A phenylalanine on a β-strand, with histidines, methionines and a proline-bearing loop nearby, marked the site studied on the target, a molecular chaperone from Aggregatibacter. The binder was a nanobody, and both chains were numbered sequentially, not by an antibody scheme.

The target sequence was: MQRICKTLFFMTALLPFGVMAKVSVTNPTIIATQQAGEPSAIFMELHNSDNQAVNLAMVQSSQPANLVLHGTQNGKMITTTGIEIPAKGNVQLKPGGLHIMVFDSAKVLRAGERFPLTLMFDNGEKVAVDAAIVGH

The starting nanobody was: QVQLVESGGGLVQAGGSLRLSCAASGSIFDLDIMGWYRQAPGKERELVAAIDLESDITYYADSVKGRFTISRDNAKNTVYLQMNSLKPEDTAVYYCAAYRFAALLIYWGQGTQVTVSS

The two are predicted to dock like this:
Amino acid sequence: MQRICKTLFFMTALLPFGVMAKVSVTNPTIIATQQAGEPSAIFMELHNSDNQAVNLAMVQSSQPANLVLHGTQNGKMITTTGIEIPAKGNVQLKPGGLHIMVFDSAKVLRAGERFPLTLMFDNGEKVAVDAAIVGH
Amino acid sequence: QVQLVESGGGLVQAGGSLRLSCAASGSIFDLDIMGWYRQAPGKERELVAAIDLESDITYYADSVKGRFTISRDNAKNTVYLQMNSLKPEDTAVYYCAAYRFAALLIYWGQGTQVTVSS
């Protein structure tokens, strides 16, 4: 009498090794505010050392705020595709261009403090950075 | 230097509509965001709606979604707030704001009163 054995395969969401993009961040900054809830913006440089392009798909923080990718890249709004970082390429998030909008920040953003960020890429990679709060 | 001039406020019955306008003048072609705040008596100023001048992507506070629409003209010098289905809770002074992040500057209008009677 043979017993039918159901094998439960638990699929752990592991990041693939050797094919993941390596994205590094330079000069992550966020603009100081005078009141909680004032809109702000996050700027940085993104550097992709991999041979495959990746997209920055989402940004979040452990400090409560609504973070949204804003701008247009290659004639397309990035809310549908994210920010593409070309293979071996660089992308700059800067005033008047691509940026991360900050809405509904629970705290006043004070110059000299830091704002924690997690960048989430469409290849499953996450990059944690601390943005410097700058300005008044 | 940027000047912001609001217009279109007034008294309206509940369920009615108003359209606010904000005309920007001066060094305006490098502004990043324009938007509307409101301040009701005894409350802190709150963001109501904003538009990213690069992408035309909009933001709305939850309390106004589906009732208010922010827009701008093709020259990007004037933003509008179409306010429909107005409630007494929408009574406030409405302020236009503009942001120049490269200079770390926020510009404010003088405000326009909106009063919604029941």

All structures and changes in binding described here were computed predictions, not experimental observations. Each round made replacements in the parent sequence, the best design up to that point, and was judged against it.

In round 1, I106V was predicted to be tolerated, with no clear gain. This CDR3 isoleucine had only grazed target E38, and the shorter valine made no lasting contact, so there was apparently little to lose. The parent sequence was kept.

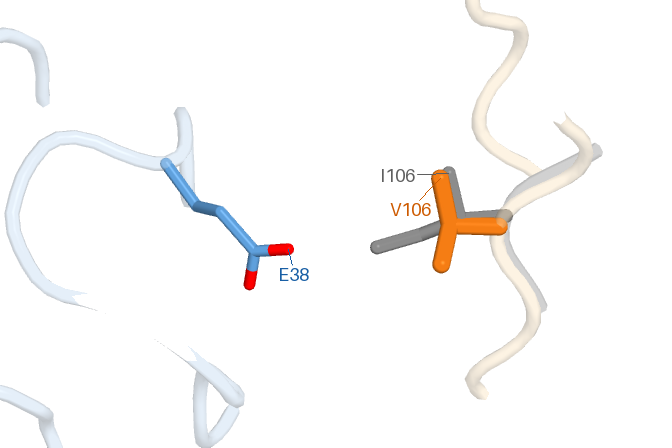
I106V beside target E38, with the old side chain in gray, the new one in orange and the target in blue. These views use one predicted model apiece and draw its polar contacts as dashes; the discussion ignores those that don't recur across predictions.

Round 2 introduced D32A+Y59L, which was expected to reduce affinity and was discarded. In CDR1, D32 had hydrogen-bonded to the backbone of target G96, while Y59 in CDR2 had rested against target F103 and hydrogen-bonded to D104. Neither new side chain could form such bonds, but the variant could not be placed reliably on the target, and the cause remained uncertain.

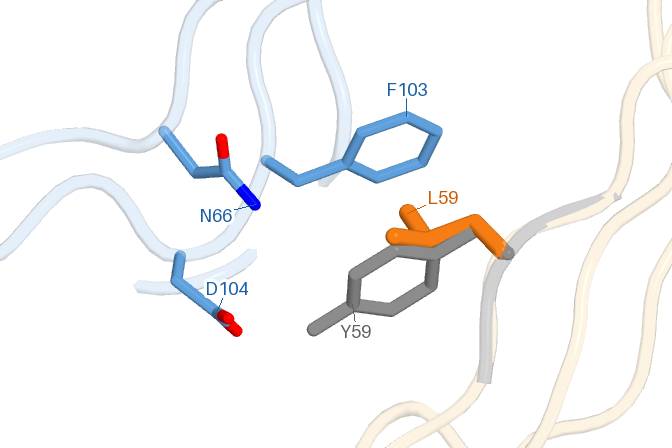
Y59L, laid onto the earlier design's pose, with target N66, F103 and D104.

With Y99L+A102M in round 3, the nanobody was less likely to bind, by the model, and the parent sequence stood. In CDR3, Y99 had lain against target P39, and A102 had brushed target P95. Aromatic rings pair well with proline, so losing the ring may have mattered, although no dependable structure emerged and the two replacements could not be separated.

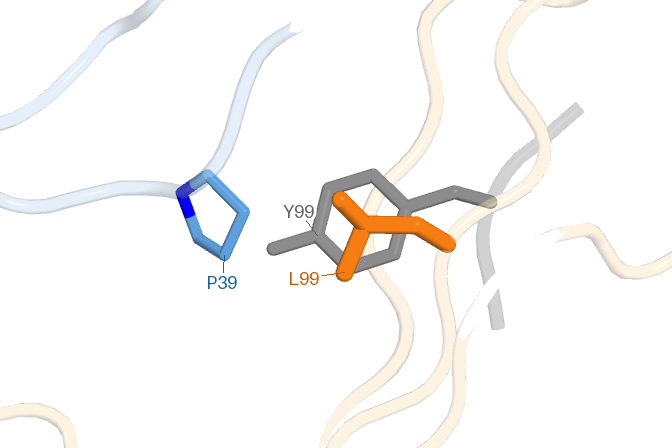
Y99L with target P39.

In round 4, E54L was expected to help. The CDR2 glutamate had made only glancing contact with target G71 and G96, whereas leucine settled against target G97. A nonpolar side chain probably lay more easily on this glycine-rich surface than a carboxylate, which is costly to strip of water. The variant became the parent sequence.

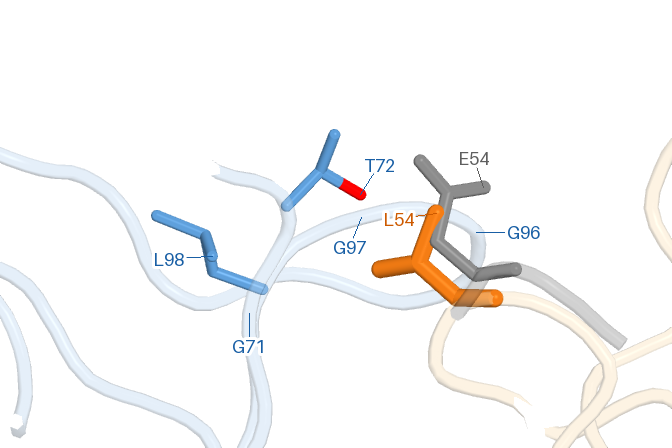
E54L among target G71, T72, G96, G97 and L98.

Round 5 tested Y99I, which was predicted to be damaging and was not retained. It removed the ring that had met target P39, and the resulting binding arrangement was uncertain. Made alone, this replacement suggested that hydrophobicity was not enough at binder position 99 and that a flat aromatic face suited the proline better.

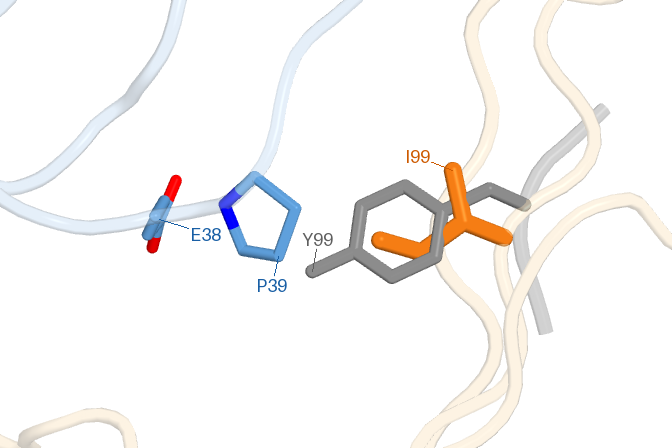
Y99I near target E38 and P39.

The round 6 variant, S55P+Y59V, was predicted to bind more weakly and was set aside. In the parent sequence, S55 had touched and hydrogen-bonded to target H70, and Y59 had covered target F103 and D104, hydrogen-bonding to the latter. Both hydroxyl groups were removed, and proline may have strained CDR2, but without a trustworthy structure neither replacement could be singled out.

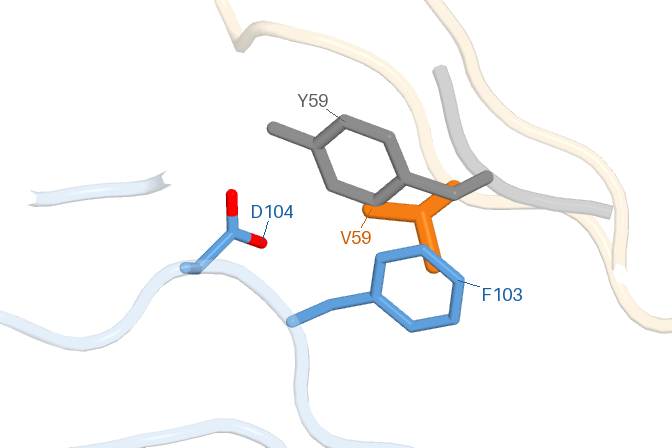
Y59V with target F103 and D104.

Round 7 brought I33A+A103T, which was expected to enhance affinity greatly. In CDR1, I33 had leaned on target M101, whereas the smaller alanine met target P39 and F103. Binder position 103, in CDR3, had no stable partner before or after. Elsewhere, binder F29 gained contact with target K76, binder D52 with target F103, and binder I57 with target N66. Such scattered gains suggested that removing bulk at position 33 let the nanobody reseat itself, although an indirect contribution from the threonine could not be excluded. Both replacements entered the parent sequence.

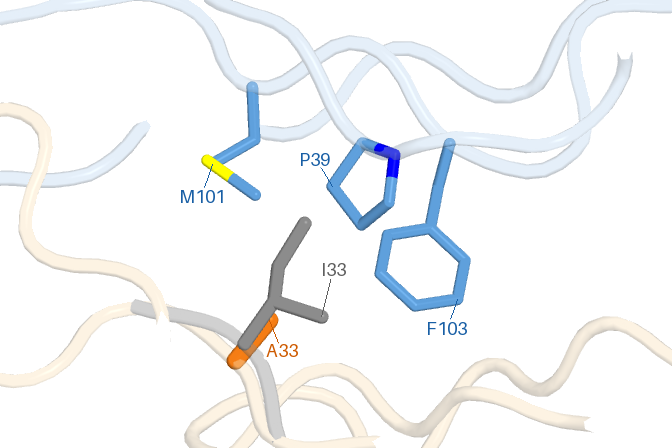
I33A, with the old binder laid onto the new pose, beside target P39, M101 and F103.

In round 8, Y99W+L104I was predicted to be advantageous, and the pair was carried forward. Tryptophan preserved the contact with target P39 and offered it a broader ring system, consistent with the poorer predictions for variants carrying leucine or isoleucine there. Further along CDR3, L104 had touched target I31, F43 and H136, while isoleucine kept only I31 and H136. The larger ring was a plausible source of the gain, but neither replacement was tested alone.

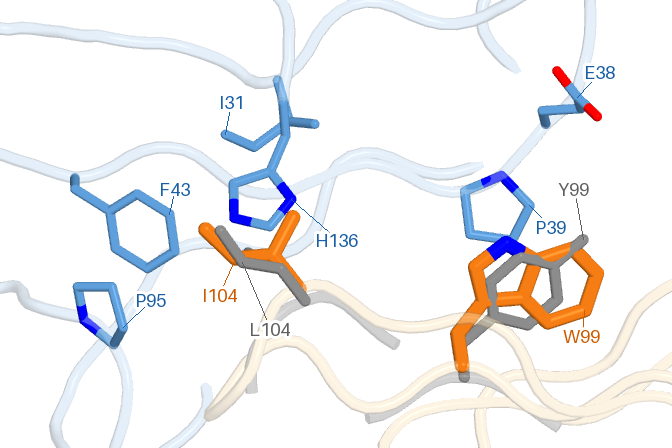
Y99W+L104I with target I31, E38, P39, F43, P95 and H136.

A102P, in round 9, was expected to hurt and was dropped. The CDR3 alanine had only skimmed target P95 and G96, whereas proline sat against G96 and formed a main-chain hydrogen bond with it. The added contacts did not explain the outcome; proline may have restricted the loop unfavorably.

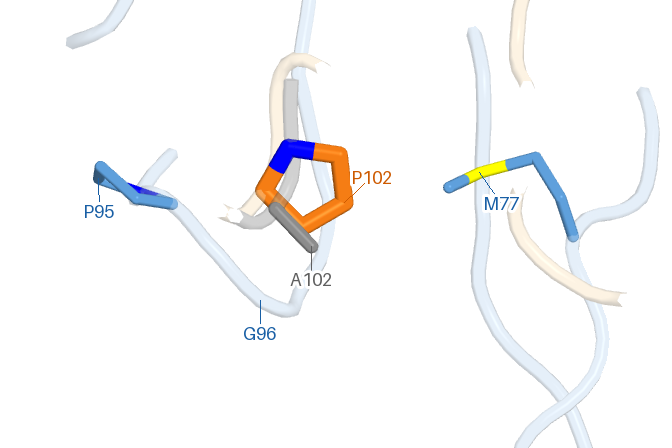
A102P near target M77, P95 and G96.

Round 10 combined D30S+I57T, giving a variant that was predicted to bind more weakly and was not adopted. In CDR1, D30 had lightly touched target G75 and M77, and serine kept only the faint contact with M77. Threonine at binder position 57 met target N66 and F103 as isoleucine had, and binder D52 gained packing against target H70. These modest changes offered no clear reason for the decline.

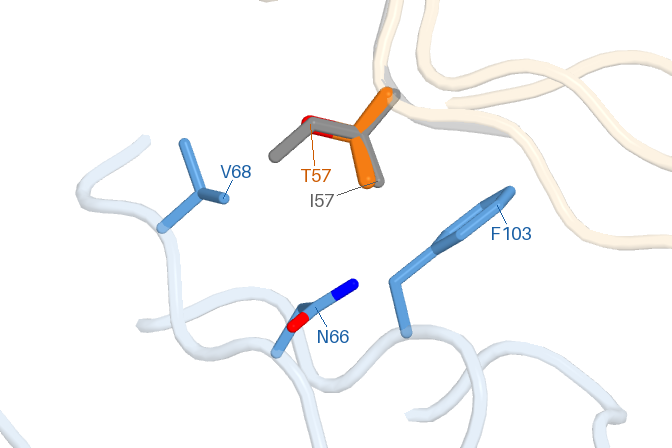
I57T with target N66, V68 and F103.

In round 11, I106R was expected to leave affinity essentially unchanged, so the parent sequence remained. Arginine formed a salt bridge with target E38, where isoleucine had made no persistent contact. An ion pair at the edge of an interface often barely repays the cost of displacing water and ordering a long side chain, which may have been the case here.

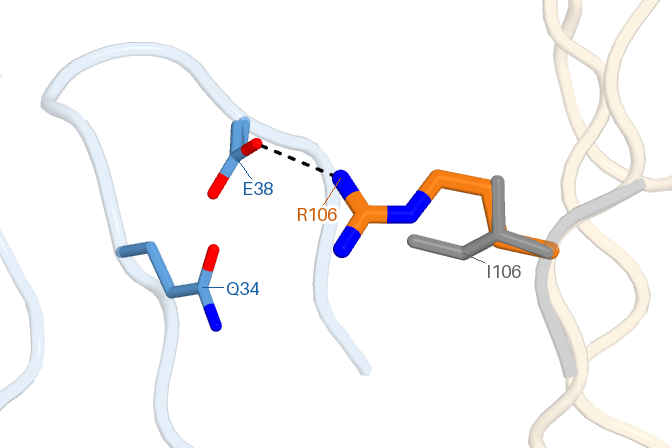
I106R beside target Q34 and E38.

The replacement in round 12, D32H, was predicted to be severely damaging and was rejected. By this stage, binder D32 hydrogen-bonded to target H70 and H99 and lay against H70 and M101. Histidine retained only the M101 contact. The disturbance reached CDR3, where F101 left target P39, S40 and A41 for P95 and G96. A compact carboxylate appeared well matched to the target histidines, and a bulkier, mostly neutral ring seemed unable to take its place.

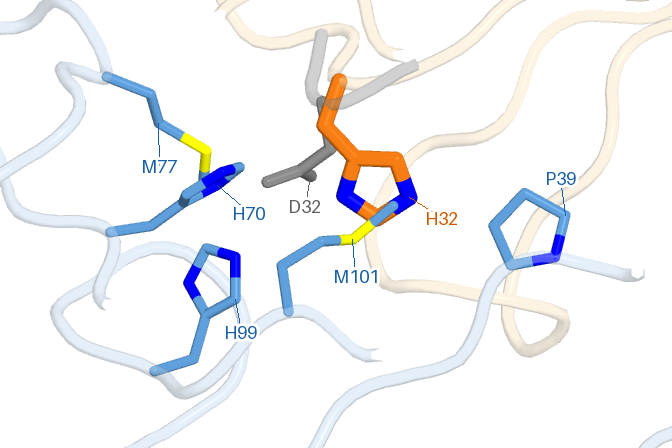
D32H among target P39, H70, M77, H99 and M101.

With F29L in round 13, the nanobody was about as likely to bind as before, by the model, and the parent sequence was retained. Like phenylalanine, leucine rested on target K76 and made a main-chain hydrogen bond to target M77. This CDR1 position therefore seemed not to need an aromatic ring.

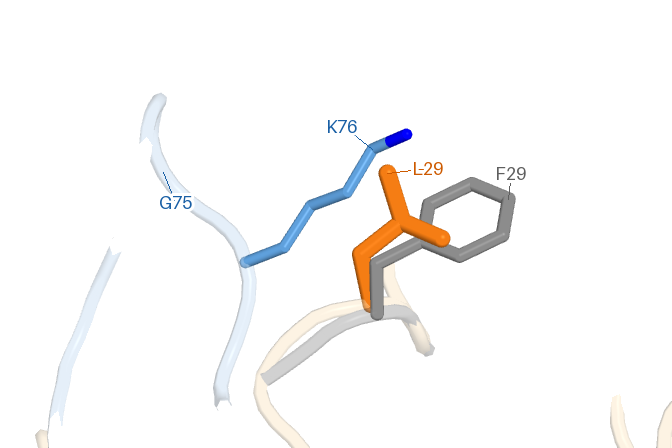
F29L with target G75 and K76.

Round 14 tested A50K+L54I, which was expected to reduce affinity sharply and was not kept. In CDR2, A50 had touched target F103. Lysine reached across target E38, P39 and F103 and hydrogen-bonded to the backbones of G37 and F103, but binder A33 lost target P39 and binder I57 lost target N66. Isoleucine at binder position 54 preserved leucine's contacts with target H70, M77, I78 and T79. The likelier cause, though not isolated, was thus a long, charged side chain wedged into a space suited to a methyl group.

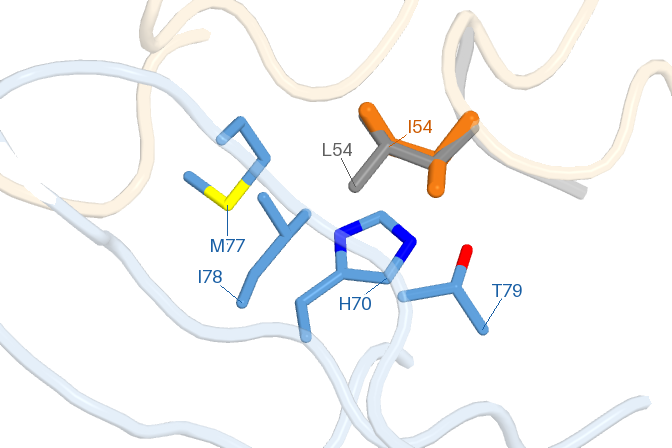
L54I with target H70, M77, I78 and T79.

In round 15, L53T+I57T was predicted to be tolerated without benefit, leaving the parent sequence in place. Binder position 53 did not engage the target steadily in either form. Binder T57 met target V68 as well as N66 and F103, while binder A50 shifted from target F103 to P39 and binder Y59 lost F103. Since I57T was accommodated here, D30S may have caused the decline in round 10, although compensation by L53T remained possible.

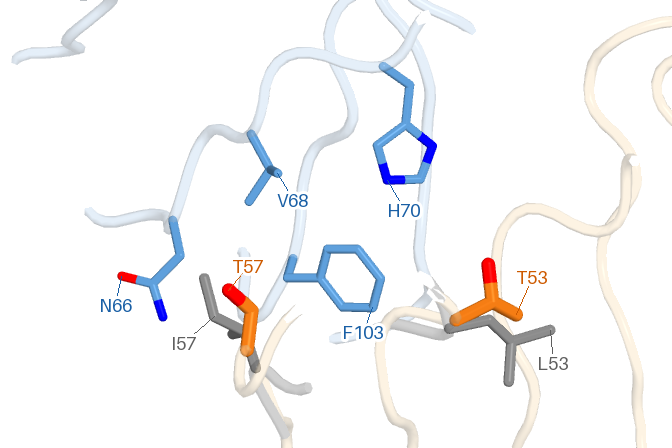
L53T+I57T near target N66, V68, H70 and F103.

I51M+S55V, in round 16, was expected neither to help nor to hurt and was not carried forward. Methionine, like isoleucine, scarcely reached target F103. Valine turned serine's marginal contact with target V68 into closer packing, and binder A50 gained target P39. The extra nonpolar contact apparently added little.

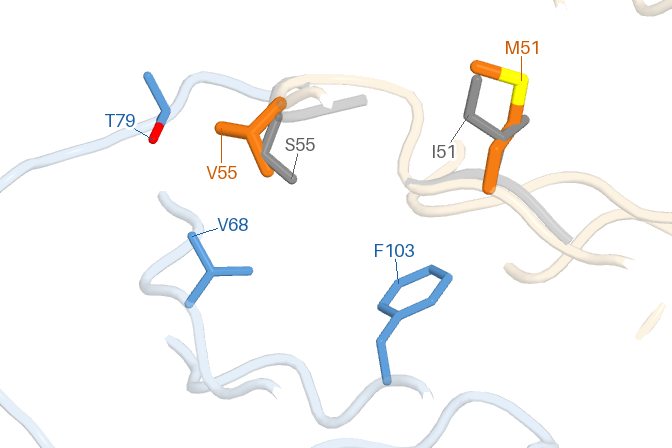
I51M+S55V with target V68, T79 and F103.

The round 17 variant, F29L+Y59A, was predicted to bind about as tightly as the parent sequence, which it did not displace. Leucine again preserved the contacts with target K76 and M77. Alanine at binder position 59 lost target G37 but still met F103 and D104, and binder A50 gained target P39. The tyrosine ring thus seemed dispensable in this background, a caution against blaming it alone for rounds 2 and 6, which involved earlier parent sequences and other replacements.

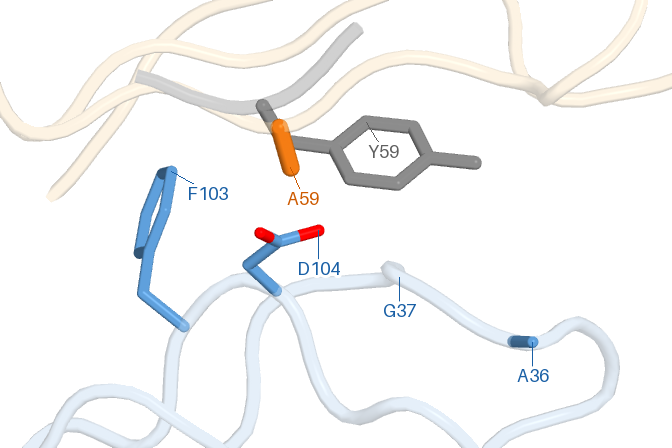
Y59A beside target A36, G37, F103 and D104.

In round 18, A50L+S55D made the nanobody much less likely to bind, by the model, and was discarded. Leucine touched target P39 in addition to F103, and aspartate exchanged serine's slight contact with target V68 for a hydrogen bond to T79. However, binder F29 lost both its packing against target K76 and its main-chain bond to M77, and binder D32 no longer packed against target H70. As in round 14, a larger residue at position 50 coincided with losses elsewhere, suggesting that it pried the surfaces apart, although the new charge at position 55 may have contributed.

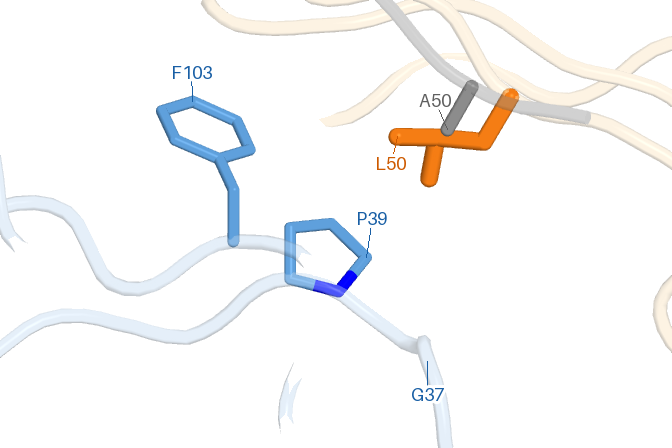
A50L with target G37, P39 and F103.

The best design overall was the one from round 8, which carried I33A+E54L+Y99W+A103T+L104I. Its interface was modelled with confidence, and it was predicted to bind far more tightly than the starting nanobody.

Its sequence was: QVQLVESGGGLVQAGGSLRLSCAASGSIFDLDAMGWYRQAPGKERELVAAIDLLSDITYYADSVKGRFTISRDNAKNTVYLQMNSLKPEDTAVYYCAAWRFATILIYWGQGTQVTVSS

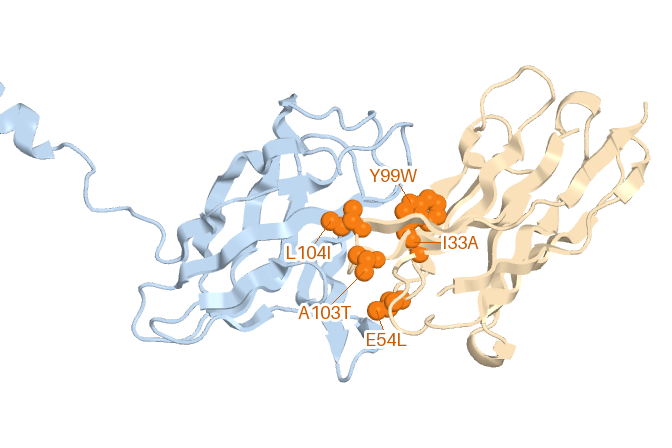
The whole final complex, with the target in pale blue, the binder in pale orange and the side chains that differ from the start as orange spheres.

Taken together, the predictions favored a binder with small side chains facing target P39 and F103, namely alanine at binder positions 33 and 50. Beside them, they favored aspartate at position 32 to hydrogen-bond with target H70 and H99, supported by binder D52, which was never varied. They also favored an aromatic residue at binder position 99 against target P39, with tryptophan in the best design, and leucine at position 54 against target H70 and M77 to T79. Binder F101, also unvaried, covered target P39 to A41 and M101, while binder I104 met target I31 and H136. Framework residues Y37, R45 and L47 engaged the target loop from Q35 to E38.

The predictions allowed more freedom at binder positions 29 and 106 and, in some pairings, at 51, 53, 55, 57 and 59. They disfavored histidine at binder position 32, aliphatic residues at 99, proline at 102, and the combinations that put bulk at 50. A new hydrogen bond or salt bridge was not in itself enough to improve predicted affinity, and variants that gained contacts locally while loosening the CDR1 contacts fared especially poorly.